# A minibinder against a YkgJ family cysteine cluster protein

A loop phenylalanine stood out at this site on the target, an archaeal YkgJ family cysteine cluster protein. The starting design, an 87-residue minibinder, gathered methionines and an isoleucine around it, approaching through helix 1, helix 4 and the loop before helix 4.

Target sequence: MHVPWRRVASWHCNACGMCCRVYTPRLTAYEYLKLRGTGFVIEKAGRFYIRKIGGKCPFQSGRLCSLQNDLKPLACKTFPFVVRRKGEEEGLFELNGDEFYVYADTFCPNLKIKRDRRPAVAELVREAVMLFTGRGRLSRLTATIPETAKPQQPPRRLVMA

Starting binder: NEMEAIYRGFLKMFRNNYEAHPDEMKEEFREVYERLLSMSEEEQFRVMARFEKMPGFYVIEMGGEDGEQKAVMEKMLLDLKKILEEQ

Structure prediction before any mutation:
Amino acid sequence: MHVPWRRVASWHCNACGMCCRVYTPRLTAYEYLKLRGTGFVIEKAGRFYIRKIGGKCPFQSGRLCSLQNDLKPLACKTFPFVVRRKGEEEGLFELNGDEFYVYADTFCPNLKIKRDRRPAVAELVREAVMLFTGRGRLSRLTATIPETAKPQQPPRRLVMA
Amino acid sequence: NEMEAIYRGFLKMFRNNYEAHPDEMKEEFREVYERLLSMSEEEQFRVMARFEKMPGFYVIEMGGEDGEQKAVMEKMLLDLKKILEEQ
Repeated sequence: MHVPWRRVASWHCNACGMCCRVYTPRLTAYEYLKLRGTGFVIEKAGRFYIRKIGGKCPFQSGRLCSLQNDLKPLACKTFPFVVRRKGEEEGLFELNGDEFYVYADTFCPNLKIKRDRRPAVAELVREAVMLFTGRGRLSRLTATIPETAKPQQPPRRLVMA
Repeated sequence: NEMEAIYRGFLKMFRNNYEAHPDEMKEEFREVYERLLSMSEEEQFRVMARFEKMPGFYVIEMGGEDGEQKAVMEKMLLDLKKILEEQ
């Protein structure tokens, strides 16, 4: 479920790995084609998803993502934020004269929720909107923050068709 | 261990949803949340271990519509209710 971004007091990713177990990201057509050769993606009713294996994302390595530096899905890059073209006034976020509606997914255990609507995470929301519009760099929103700060293993390489 | 971190993640997720939407939940689900969140950590972990292994593993579309996510959350709560009733 979701709350407007103005109700978020703080957020940072601590690499808990829960979103990789509970969620499947919806993939863009581009992401699907790039990952199709892995065998870990499916099409269902015209939509593309990562296929869960053993109850978790097959690209999860420990609590970290093997796609972090390449092919990480847009939905995962912006999580826990959700950017939409339509929404309620409480979710409104303007960027360069364009209107977006931004919410936070309460499934992320690292969200801190507040009652007031004073902006507290506007820079995080701005990054999410930049990624959504294709203007952003590699996201730091769901960046790997290893408990030990170790370098991540390279993405598990599968034969790509 | 890695499984305990996952269980703590689920428990925090349930707490966040309980606290974020107090006026929008059915009474039977409020009771499930309150029972789960009042248990000792050891009992909570046993419940989460059974919850994770329930048939019909949950698939939540990331960034999906609220109606679909609400339906999946309610299914989770019904399964959790069943586990709690078996104790």

All structures and binding changes here were computed, and none was measured at the bench. Each mutant was built on the best design so far, the incumbent, and compared with it. Residues belong to the binder unless marked as the target's.

## The flanking helices

With Q69W in helix 4, the binder was predicted to underperform the starting design. Q69 had hydrogen-bonded to the backbone of target M1 and rested against target H2. Tryptophan may have been too bulky there, but the mutant could not be placed reliably, so its contacts were unknown.

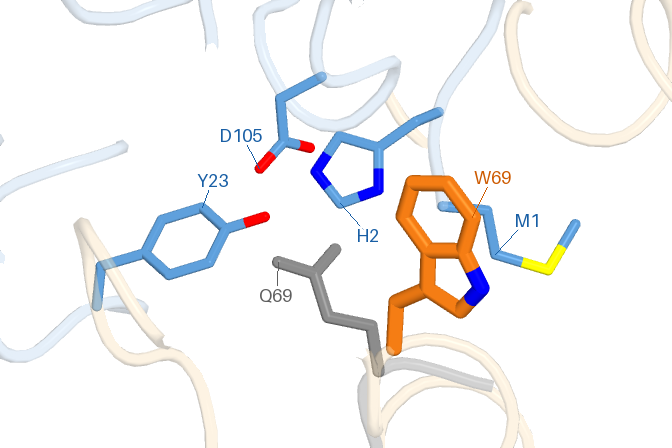
Q69W laid onto the earlier pose near target M1, H2, Y23 and D105, with the old side chain gray, the new one orange and target residues blue. Throughout, dashed lines are the polar contacts of just the one model drawn; the text follows the consensus of the predictions, so the two can differ.

A5E/G9N, in helix 1, improved predicted binding and became the incumbent. A5 had only grazed target R63, whereas E5 formed a salt bridge with it. N9 settled against target M18 and P109, which glycine had scarcely reached. Charge pairing and fuller packing could both have helped.

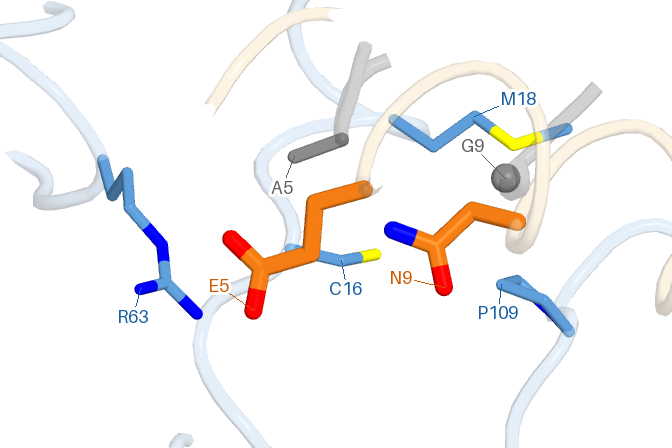
A5E/G9N beside target C16, M18, R63 and P109.

## The binding loop and the hydrophobic patch

With E65N introduced into the loop, modelled affinity held about steady, and the incumbent stayed. Both side chains merely brushed target R84, so the charge probably contributed little in this design. The neighbouring D66 lost its salt bridge to that arginine without evident cost.

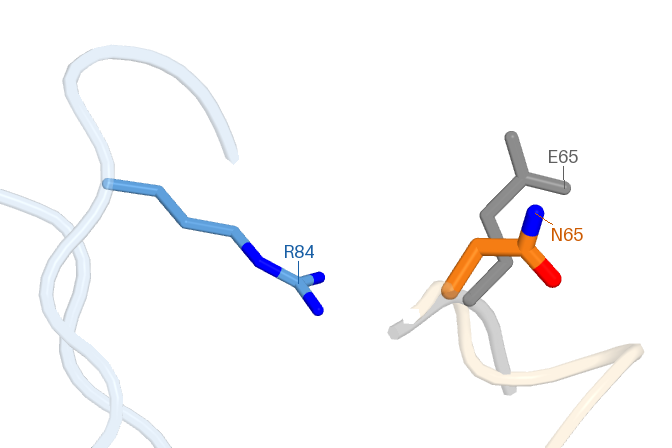
E65N near target R84.

The prediction for V59T, also in the loop, came back essentially flat, and the swap was dropped. Threonine leaned on target T24 as valine had, suggesting that either branched side chain served.

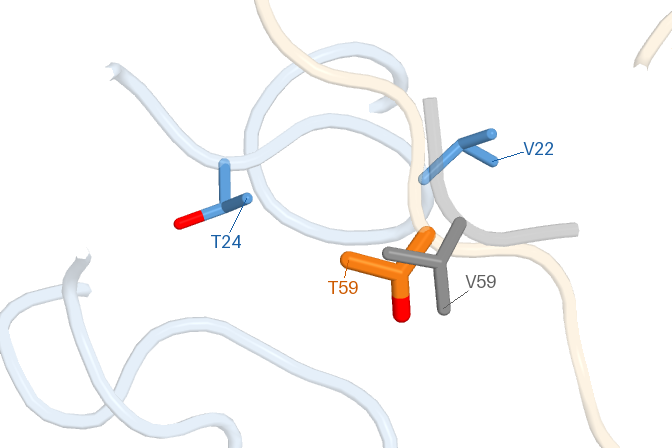
V59T beside target V22 and T24.

All told, the I60V mutant was predicted to bind more strongly, and it took over as incumbent. Valine gave up contact with target V22 but kept target Y23 and F107 and the backbone hydrogen bond to target T24. Nearby, M62 rearranged its contacts and gained a backbone bond to target R26. The smaller side chain may have let the loop lie more snugly.

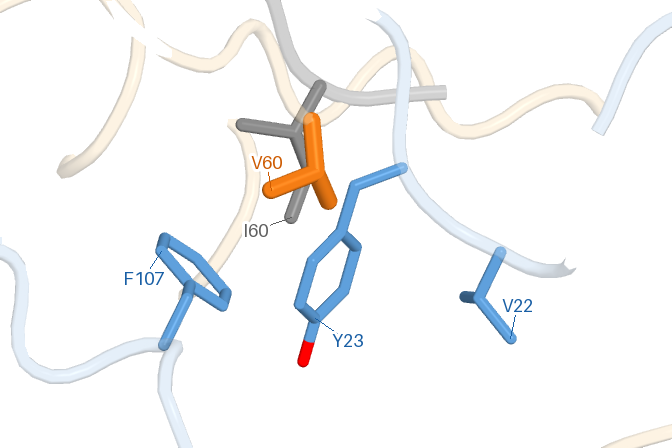
I60V among target V22, Y23 and F107.

The helix 1 mutant F10M/L11R was a weaker binder by prediction. F10 had covered target M18 and V22, while methionine reached only the former. Position 11 made no lasting contact either way. Losing the broad aromatic face seemed the likelier cause, though the swaps were not separated.

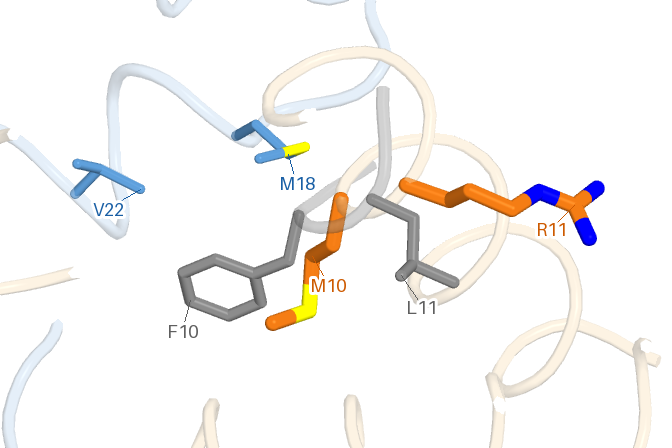
F10M/L11R with target M18 and V22.

With G64A in the loop, the binder was predicted to outbind the incumbent by a wide margin, and replaced it. The backbone hydrogen bond at this position moved from target R84 to target H2. In helix 1, E2 gained a salt bridge to target K56 and I6 reached target M18, although some contacts elsewhere lapsed. Alanine restricts the backbone more than glycine and may have steadied a favorable loop shape.

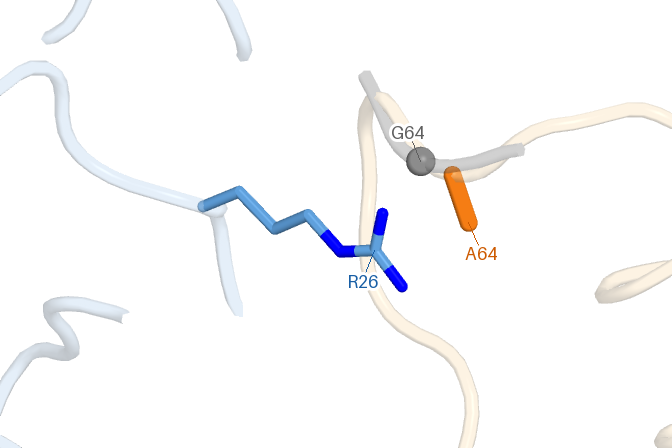
G64A near target R26.

## The edges of the site

K70S, in helix 4, sharply impaired predicted binding. Lysine had lain against target M1, which serine hardly reached, and the distant E2 lost its bridges to target R21 and K56. Lysine's long hydrocarbon stem probably suited the methionine.

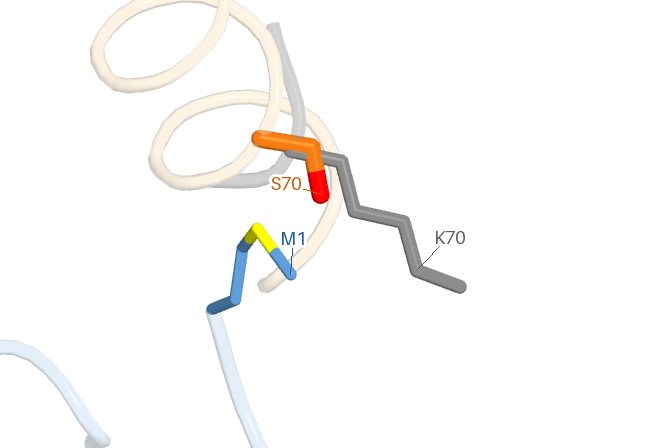
K70S beside target M1.

With E2L at the start of helix 1, computed affinity fell steeply. Glutamate had paired with target R21 and K56, while leucine only skimmed target R63. This basic edge apparently called for an acid.

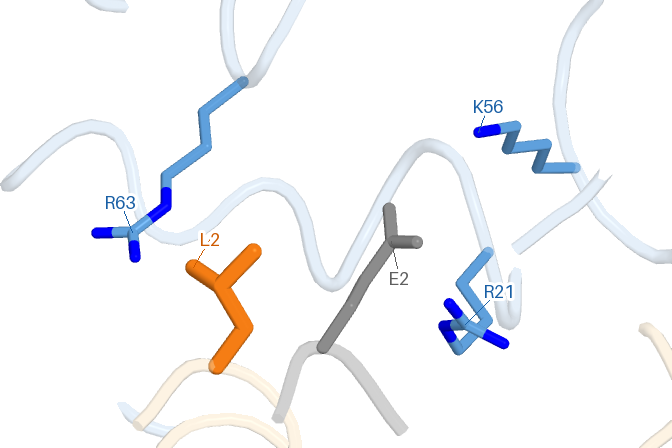
E2L near target R21, K56 and R63.

## The loop and its neighbouring helices

The loop reversion V60I was flagged as far weaker in predicted binding. Isoleucine made the same contacts as valine, with target Y23, T24 and F107, so these did not explain the drop. The direction did agree with the earlier preference for valine.

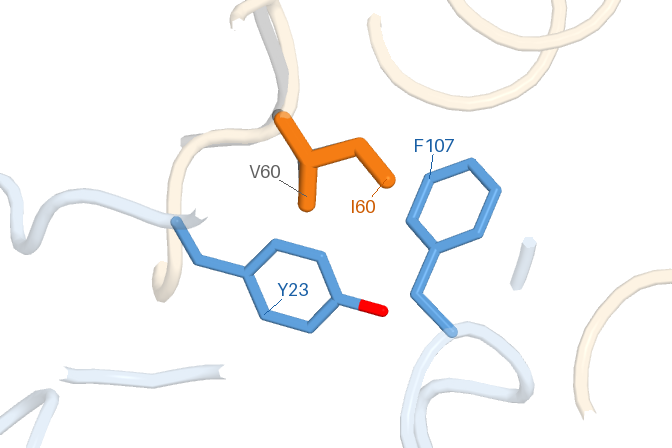
V60I against target Y23 and F107.

Overall, E65D/D66T, where the loop enters helix 4, was expected to bind much more weakly. In this incumbent E65 formed a salt bridge with target R84, which the shorter aspartate failed to keep. T66 still hydrogen-bonded to target H2, though no longer to its backbone. Either change could have mattered, and the earlier tolerance of E65N dated from before that bridge existed.

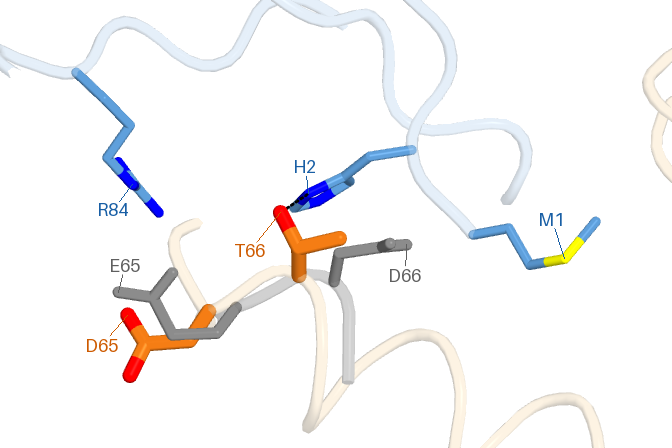
E65D/D66T near target M1, H2 and R84.

As a variant of the incumbent, N9I/M62Y was a far weaker predicted binder. In helix 1, I9 kept asparagine's partners. In the loop, Y62 kept methionine's, reached target A75 and C76, and hydrogen-bonded to the backbone of target C19. However, A64 lost its bond to target H2, and E65 its bridge to target R84. Fitting the ring may have strained the loop, though N9I could have shared the blame.

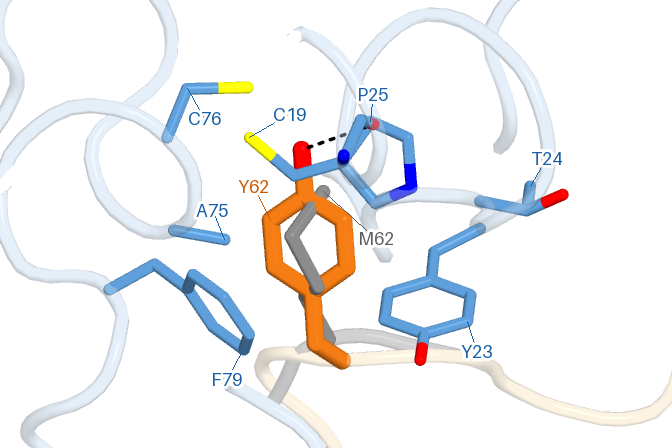
M62Y among target C19, Y23, P25, A75, C76 and F79.

With M13W/K70W in helices 1 and 4, the binder was predicted to fall far short of the incumbent. W13 stayed on target F107 but traded target P109 for target M18, while W70 still touched target M1. The binder shifted, and K12 lost its hydrogen bond to target N110. One or both rings were probably too large for the previous fit.

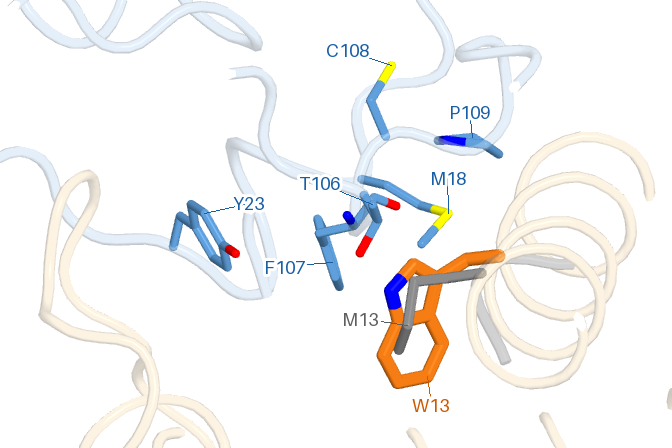
M13W near target M18, Y23, F107 and P109.

V60F/I83A severely impaired modelled binding. In the loop, F60 exchanged target Y23 for target V22, and the binder moved, losing the E2 salt bridges. Position 83, in helix 4, had no stable contact before or after. Crowding at position 60 would fit the isoleucine results, although I83A might have disturbed the binder's own fold.

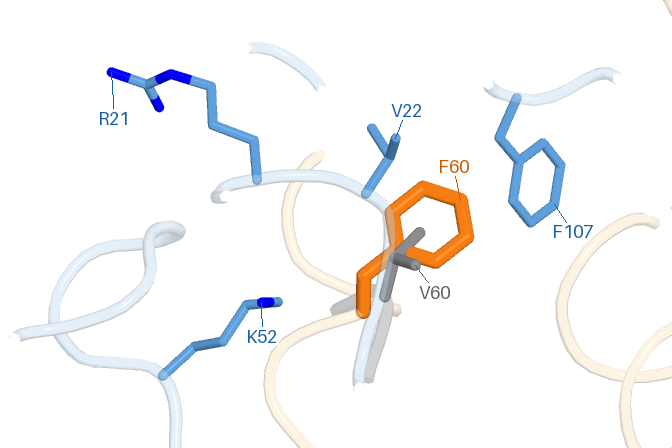
V60F near target R21, V22, K52 and F107, with the old binder laid onto the new pose.

With A64K introduced into the loop, predicted affinity fell. The backbone bond to target H2 disappeared, and lysine brought a positive charge close to target R26, which presumably repelled it.

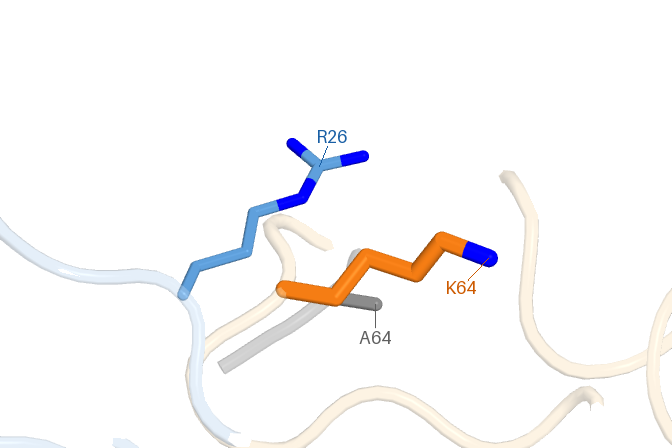
A64K beside target R26.

## The ends of helix 1

The affinity prediction for E5R came back sharply down. Arginine hydrogen-bonded to the backbone of target C16, but replaced the salt bridge to target R63 with a meeting of like charges. The nearby E2 bridges also vanished, consistent with a preference for acids at this end of the helix.

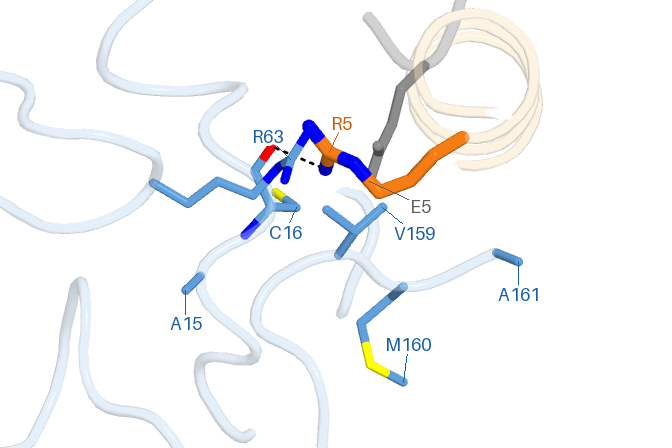
E5R near target A15, C16 and R63.

All told, A20S, at the helix's far end, was predicted to bind far more weakly. Serine kept the backbone bond to target R7 but lost alanine's contact with target I113, and the binder shifted. A hydroxyl may have suited that nonpolar neighbour poorly.

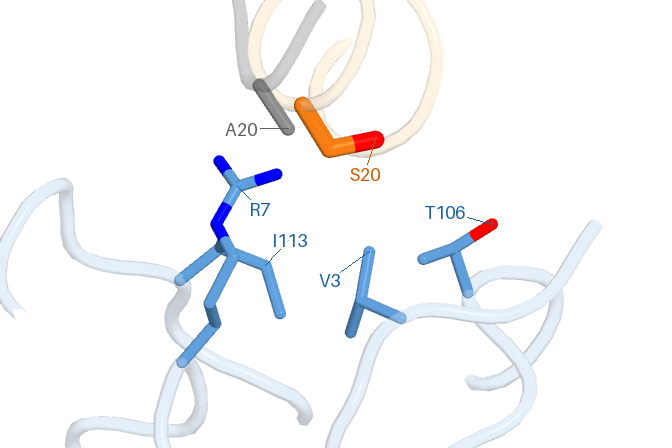
A20S among target V3, R7, T106 and I113.

## The whole interface

The best design carried A5E/G9N/I60V/G64A. It was predicted to bind far better than the start, with a confidently modelled interface.

Final binder: NEMEEIYRNFLKMFRNNYEAHPDEMKEEFREVYERLLSMSEEEQFRVMARFEKMPGFYVVEMGAEDGEQKAVMEKMLLDLKKILEEQ

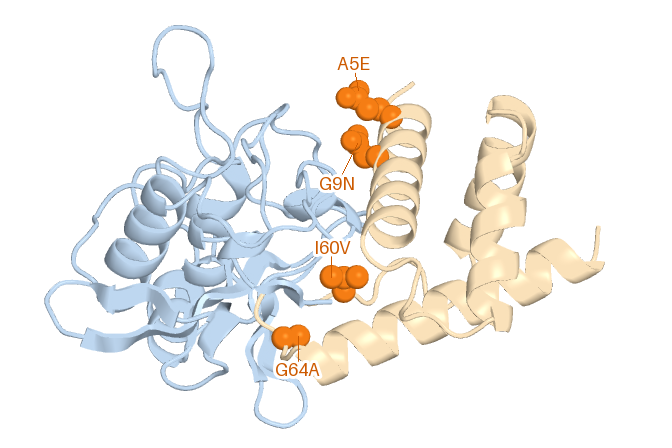
The final complex, with the target pale blue, the binder pale orange and the side chains changed by A5E/G9N/I60V/G64A as orange spheres.

The predictions favored acids at positions 2 and 5, facing target R21, K56 and R63. Further along helix 1, I6, N9 and F10 covered target M18, and a small nonpolar A20 met target I113. Target F107 sat among hydrophobic side chains, including M13, V60, M73 and M76. In helix 4, the favored design kept a polar Q69 and a long K70, the latter against target M1.

In the loop, the predictions favored backbone pairing with target T24 and R26, a compact valine at 60, and alanine over glycine or lysine at 64. A flexible M62 lay between them, with acidic E61 and E65 facing target arginines.

They argued against positive charge at 5 or 64, leucine at 2, and serine at 20 or 70. Every mutant that introduced an aromatic ring was also predicted to bind more weakly, even where the ring added contacts, although most of those carried a second swap.